Target, 17-beta-hydroxysteroid dehydrogenase type 6-like from Python bivittatus: MWLYLAALVGLYLLRRWYRERDTVENLTGKYAFITGCDTGFGNQLARQLDARGLRVLAACLTPEGAEQLEKVTSNRLKTTLLDVTSTESVAAATEWVKTCVGDK

Starting minibinder: GKLTFYREIDGELEKIGEEDVDSVDEIFDAMEKYGWLDAPLSLNYDKDKDDSFNARIFDKDNPNYLPKFFKEIKALQ

Predicted starting complex, target first:
């Protein structure tokens, strides 16, 4: 009796584990583009999303902020410089993201 | 600080909610509330000029996601 209940619970947990594994793979297929990554919650969010396996495209205002972020994150995380008030900077970042996300 | 959530509806970013958060853990709790893994989600965090960020979480299958996102970022400044 008890062994049958344990087997059913084990099968349920194993099935649940496989479903959650698919969710992790969806995280590796997701991107996050984040501005304000030099400091503060933007920096912390970028680091934590990278730790979860997302491909983080971190936009920093300064080269120093970008270098610091790269030192503490994985090779998946990529940085760019972005001034959101500059149309030229936004256009450059837009093309950069297309390169990072699309092979073409 | 104030965390505002947006979602693209009929080609426009529309505000779907806001939360007051004081930690990155609370940011993730709010993101789960709005289903960040189920559909693309845009976030704006604003506490002051030195502590703000914008983020868009997306799949690579949306090829025009960034020009619209940057347009909305400028509008939120």
């Amino acid at each position: 009796m008890w062994l049958y209940l344990a087997a059913l619970v084990g099968l349920y947990l194993l099935r649940r584990w496989y479903r959650e594994r698919d969710t992790v793979e969806n995280l590796t297929g997701k991107y996050a583009f984040i501005t304000g990554c030099d400091t503060g919650f933007g920096n912390q969010l970028a680091r934590q999303l990278d730790a979860r396996g997302l491909r983080v495209l971190a936009a920093c205002l300064t080269p120093e902020g970008a270098e610091q972020l790269e030192k503490v994150t994985s090779n998946r995380l990529k940085t760019t410089l972005l001034d959101v008030t500059s149309t030229e900077s936004v256009a450059a970042a837009t093309e950069w993201v297309k390169t990072c996300v699309g092979d073409k | 600080g104030k965390l505002t959530f947006y979602r693209e509806i009929d080609g426009e970013l529309e505000k779907i909610g806001e939360e007051d958060v004081d930690s990155v853990d609370e940011i993730f709790d709010a993101m789960e509330k709005y289903g960040w893994l189920d559909a693309p989600l845009s976030l704006n965090y604003d506490k002051d000029k030195d502590d703000s960020f914008n983020a868009r979480i997306f799949d690579k299958d949306n090829p025009n996601y960034l020009p619209k996102f940057f347009k909305e970022i400028k509008a939120l400044q």

The site centers on a target strand, Y31 to T35, which pairs with binder strand 4. On one side, binder helix 1 covers a target helix bearing F41, L45, Q48, L49 and R52. On the other, binder helix 2 meets target F33, V84, V90, T94 and V97. All structures and binding outcomes here are computed, and none is measured. Mutations are in the binder, and the template is the best design so far, initially the starting sequence.

In round 1, the binder carrying F28L+L37M+P63K+F69Q is computed to bind comparably to the template. The smaller L28 in helix 1 keeps target L45, Q48 and R52 but loses L49, which binder M31 now reaches, perhaps in compensation. Q69 gives up the ring contact with target F33 at no evident net cost. The template is unchanged.

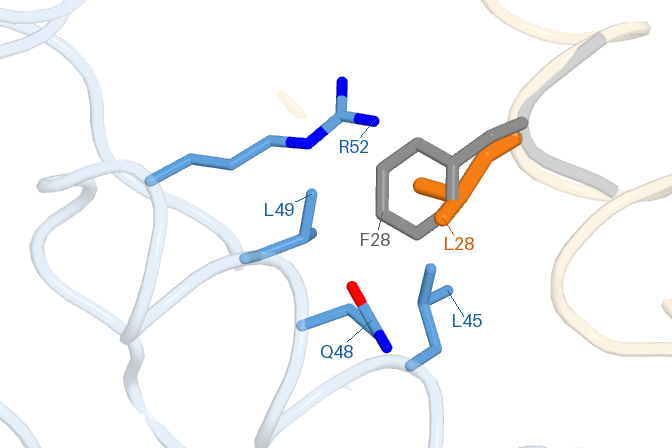
F28L beside target L45, Q48, L49 and R52, with the old side chain gray, the new one orange and target residues blue. Here and below, any dashes link polar atoms that lie close in one sampled model; the description keeps to bonds found in a majority of the models.

In round 2, predicted binding after I27P+L37E+D51N is weaker. The loop residue L37 lies against target L27 and K30, whereas E37 has only a hydrogen bond from its backbone to K30. P27 still touches target F41, but proline may distort helix 1, and the neighboring F28 loses target L45 and Q48.

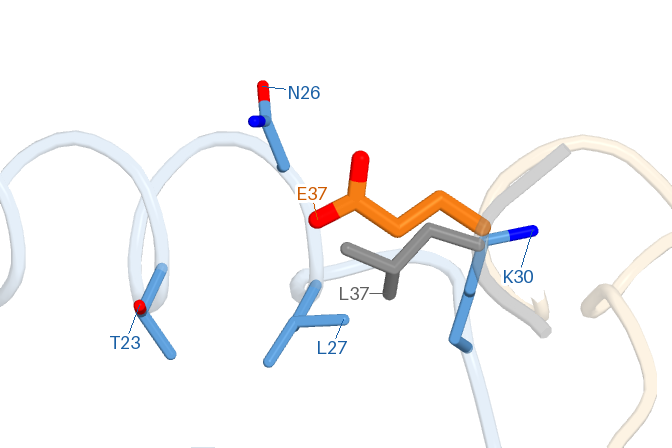
L37E with target T23, N26, L27 and K30.

In round 3, S23D+R56V+F58G, when placed in the template, leaves predicted binding where it was. V56 and G58 preserve the main-chain hydrogen bonds from strand 4 to target F33 and Y31. Glycine forfeits the packing of F58 against target Y31 and V101, so that ring appears dispensable in this background. The set is not kept.

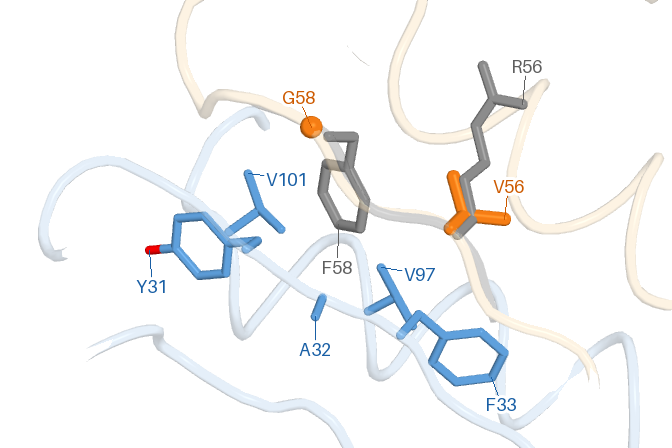
F58G+R56V with target Y31, A32, F33, V97 and V101.

In round 4, the binder carrying S23D+D46Y+A55V+R56V binds, computationally, much like the template. Valine generally suits strands, but V55 meets the same target I34 as alanine, and V56 adds no packing. D23 only grazes target F41, and Y46 has no lasting target contact. The starting sequence remains the template.

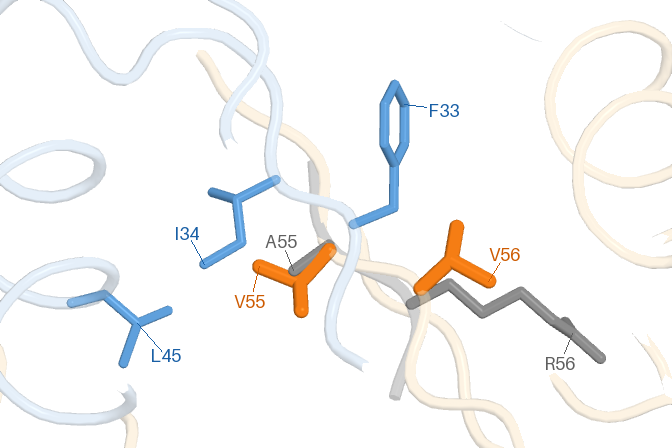
A55V+R56V with target F33, I34 and L45.

In round 5, modelled binding after D22V+V24S+Y45L+A55V is weaker. S24 in helix 1 replaces nonpolar contact with target Q48 by a hydrogen bond, and binder F28 loses Q48. L45 in strand 3 still meets target F41, but without an aromatic ring. Reduced nonpolar coverage of this helix is a plausible cause.

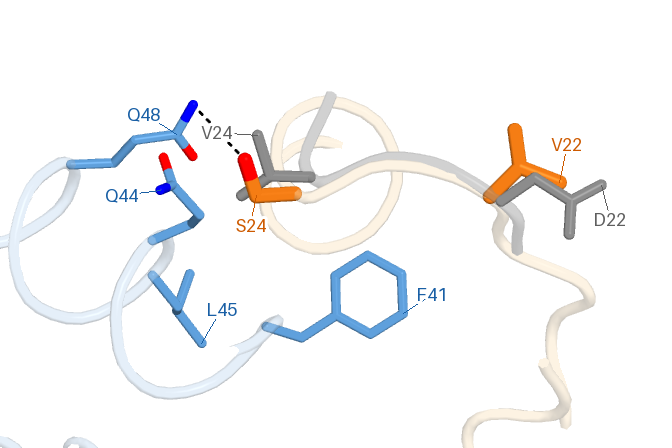
V24S+D22V with target F41, Q44, L45 and Q48.

In round 6, S23N+L37K+Y45F+F53Y shifts predicted binding unfavorably. K37 loses the leucine's packing on target L27 and K30 and brings a positive charge near that lysine. F45 and Y53 retain their partners, although Y53 carries a hydroxyl into the largely nonpolar patch of target F41, G42 and L45. Either the charge or the hydroxyl could contribute.

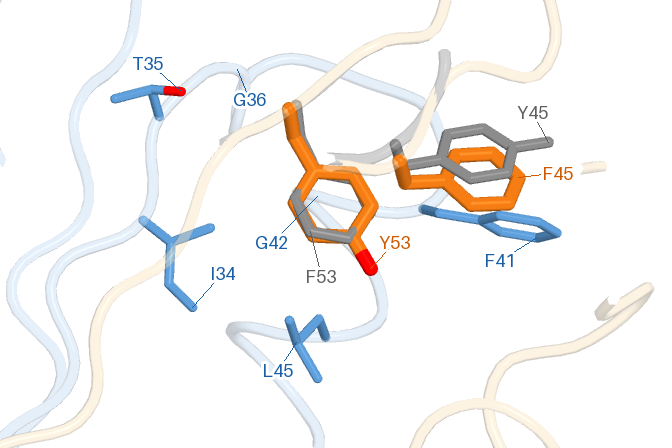
F53Y+Y45F with target I34, T35, G36, F41, G42 and L45.

In round 7, the binder carrying D46Y+R56F+L66I+F69H is computed to bind more favorably than the template, and replaces it. F56 keeps the strand pairing and adds packing on target F33, which neither arginine nor valine provided. I66 in helix 2 reaches F33 as well as target V97, while H69 leaves F33 and Y46 stays clear of the target. Better burial of F33 is a likely explanation, though no mutation is tested alone.

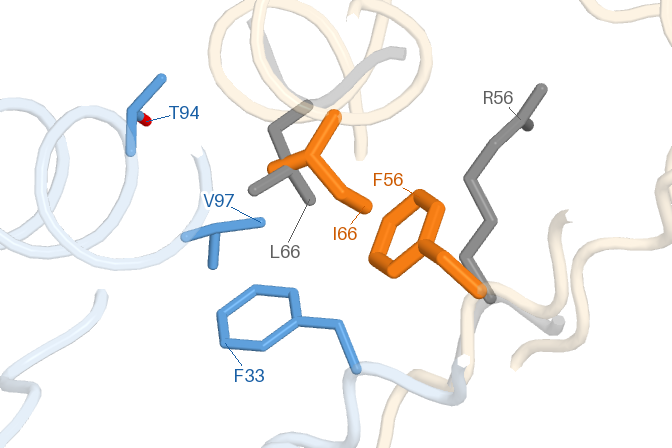
R56F+L66I with target F33, T94 and V97.

In round 8, predicted binding after N54I+A55V+I73L is stronger, and this variant becomes the template. I54 keeps the backbone hydrogen bonds to target T35, V55 stays on target I34, and position 73 has no persistent contact before or after. These unchanged contacts do not explain the gain. The two β-branched residues may steady strand 4, and nearby binder I27 and F58 gain target L45 and V97, respectively.

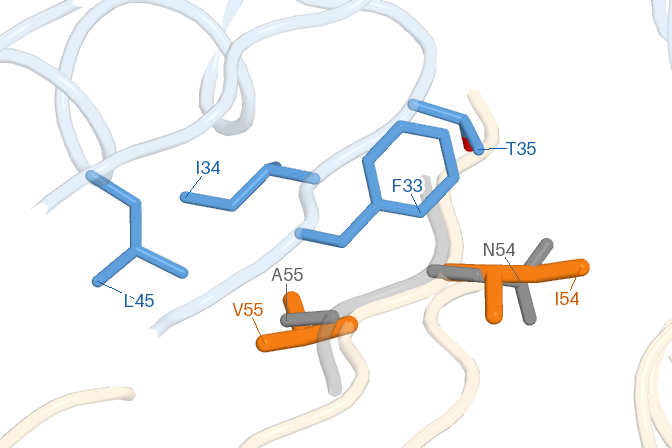
N54I+A55V with target F33, I34, T35 and L45.

In round 9, V24I+F56Y+N64Q+P67T, when placed in the template, moves predicted binding unfavorably. The larger I24 loses target Q48, and Q64 in helix 2 lacks the hydrogen bond that asparagine makes to target K98. Y56 and T67 still rest on target F33 and T94. Even conservative mutations thus appear able to disturb the fit.

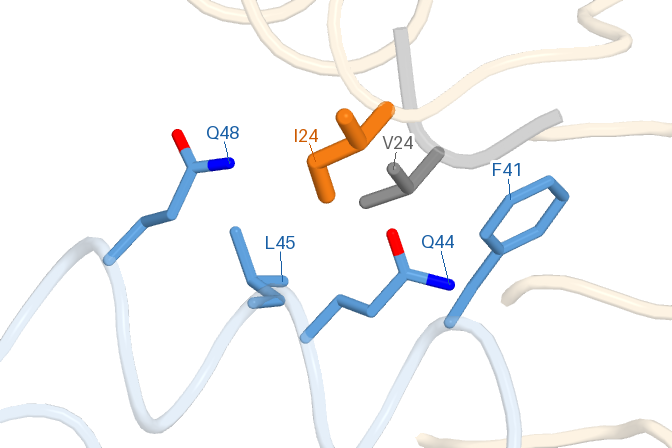
V24I with target F41, Q44, L45 and Q48.

In round 10, the binder carrying I27F+F53Y+I54W+I66M is computed to bind far less favorably than the template. Y53 now touches only target F41, losing G42 and L45, and binder V24 loses target L45 and Q48. W54 keeps its backbone bonds to target T35, and M66 adds target T94. The bulkier F27 and Y53 may crowd each other around F41.

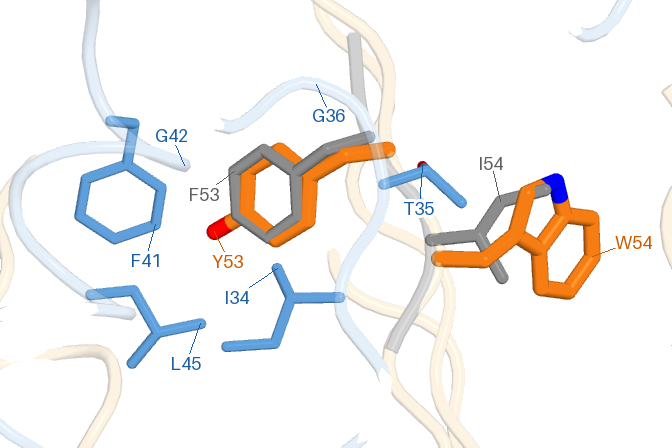
F53Y+I54W with target I34, T35, G36, F41, G42 and L45.

In round 11, modelled binding after F28Y+F56M+F58E is weaker. Y28 forms a hydrogen bond with target R52 but leaves L45, Q48 and L49. E58 keeps the strand pairing while losing the packing on target Y31, V97 and V101, and M56 still covers target F33. Since glycine at 58 was tolerated earlier, the cost may lie in placing a charge there, or in Y28, more than in losing the ring.

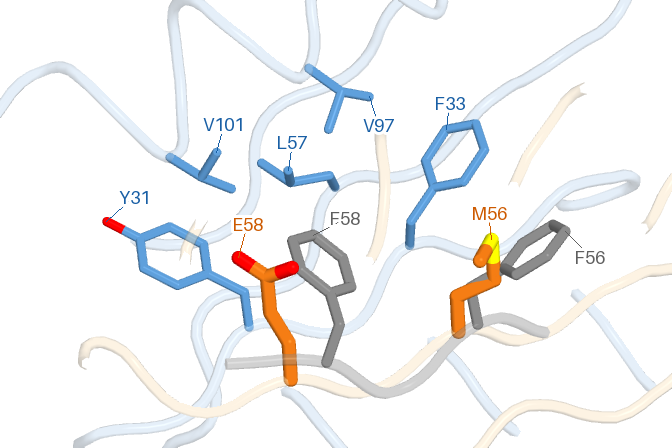
F58E+F56M with target Y31, F33, L57, V97 and V101.

In round 12, D25Y+F56V+I57M+F58P shifts predicted binding sharply for the worse, and the complex cannot be modelled reliably. In the template, D25 and I57 only brush the target, whereas F56 and F58 both pair and pack with its strand. Proline has no amide hydrogen and fits poorly in a strand, so P58 may break the pairing with target Y31.

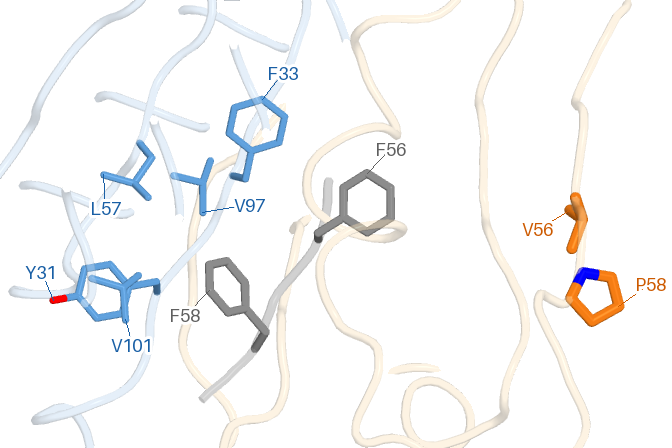
F58P+F56V laid onto the template's pose, with target Y31, F33, L57, V97 and V101.

In round 13, the binder carrying D22E+F53L+K60E+F70H binds, computationally, much less well than the template. L53 no longer reaches target L45. H70 in helix 2 touches only target T94, abandoning the mostly nonpolar pocket that phenylalanine fills among target T35, L82, V84 and V90. E60 removes a like-charge approach to target K104, but any benefit seems outweighed by the lost packing.

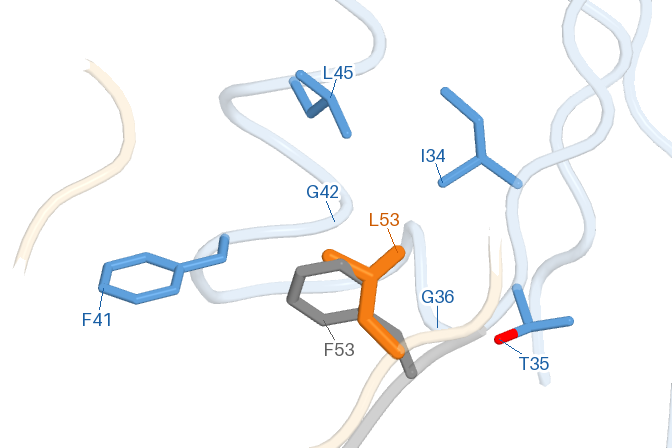
F53L with target I34, T35, G36, F41, G42 and L45.

In round 14, predicted binding after D25N+E32P+F58P+N64D is far weaker, with no dependable placement of the binder. P58 is again present, consistent with disrupted strand pairing. However, P32 may also destabilize helix 1, and D64 replaces a hydrogen-bonding partner of target K98, so the causes cannot be separated.

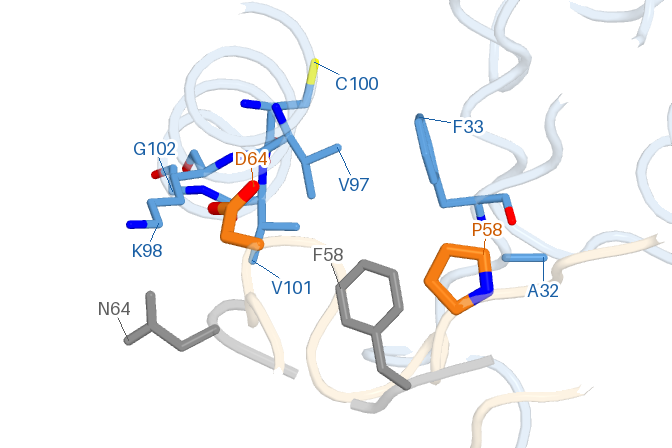
F58P+N64D laid onto the template's pose, with target A32, F33, V97, K98, C100, V101 and G102.

In round 15, L37Q+F58Y+K60F+I66L, when placed in the template, shifts computed binding very unfavorably. L66 loses target F33 and V97, and Y58 also loses V97, which suggests a loosened fit beside helix 2. New contacts from the loop residues, Q37 with target T23 and F60 with target K104, evidently do not compensate.

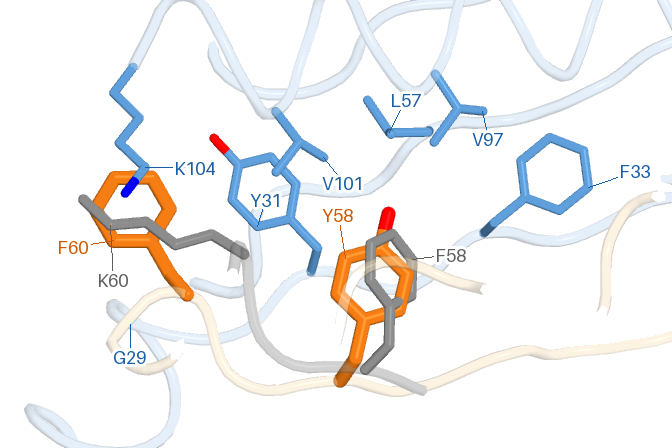
F58Y+K60F with target G29, Y31, F33, L57, V97, V101 and K104.

In round 16, the binder carrying F28Y+L37Y+K74Q is computed to bind less favorably than the template. As in round 11, Y28 bonds to target R52 and loses L45 and Q48, suggesting that the hydroxyl draws the ring off its seat. Y37 reaches target T23, and Q74 trades packing on target V84 for a hydrogen bond to its backbone.

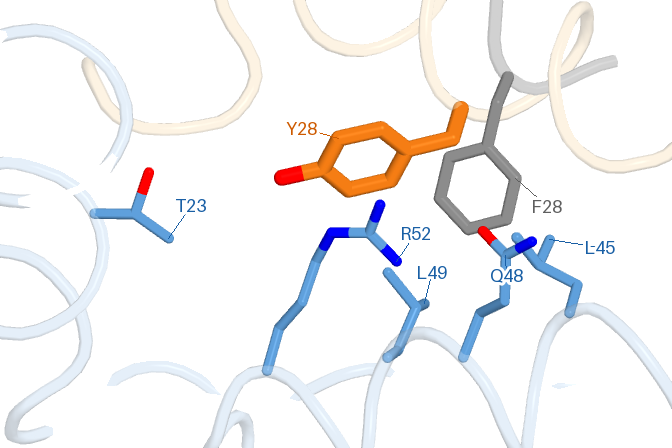
F28Y with target T23, L45, Q48, L49 and R52.

In round 17, predicted binding after E14K+S42F+F56V+I66L is much weaker. V56 keeps the main-chain pairing but no longer packs on target F33. L66 retains F33 and V97 this time, while binder F58 loses target V97. K14 and F42 make no stable target contact, so uncovering F33 is the most direct explanation, although effects on the binder's fold remain possible.

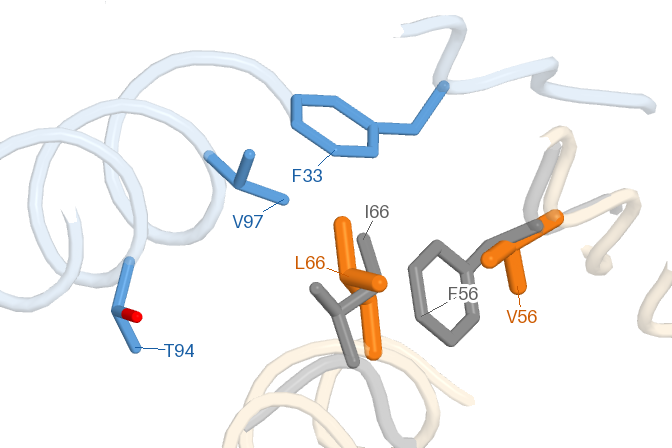
F56V+I66L with target F33, T94 and V97.

The best design is the round 8 template, which carries D46Y+N54I+A55V+R56F+L66I+F69H+I73L. It is predicted to bind far better than the start, and its interface is modelled with confidence.

Final sequence: GKLTFYREIDGELEKIGEEDVDSVDEIFDAMEKYGWLDAPLSLNYYKDKDDSFIVFIFDKDNPNYIPKHFKELKALQ

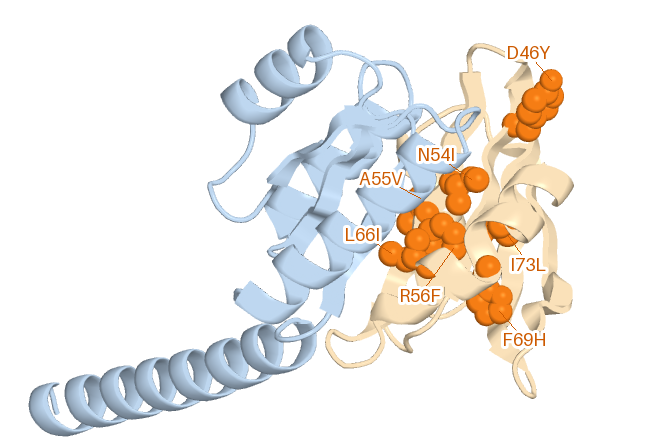
The final complex, with the target pale blue, the binder pale orange and side chains that differ from the start as orange spheres.

The predictions favor a binder whose strand 4 pairs with the target from Y31 to T35, with nonpolar packing on both sides. Binder positions 54 and 55 suit β-branched residues, and F56 with I66 covers target F33. F58 lies on target Y31, V97 and V101, and F70 fills the pocket by target L82, V84 and V90. Against the target helix bearing F41 and L45, the favored binder residues are compact aliphatics at 24 and 27 and phenylalanines at 28 and 53. At the edges, binder D59 forms a salt bridge with target K30, and N64 bonds to target K98.

Because mutations come in groups, the cautions are inferences. The predictions disfavor proline in strand 4 or helix 1, tyrosine in place of the interface phenylalanines, charged or polar residues at 37, 58 and 70, and new hydrogen bonds gained at the expense of nonpolar packing.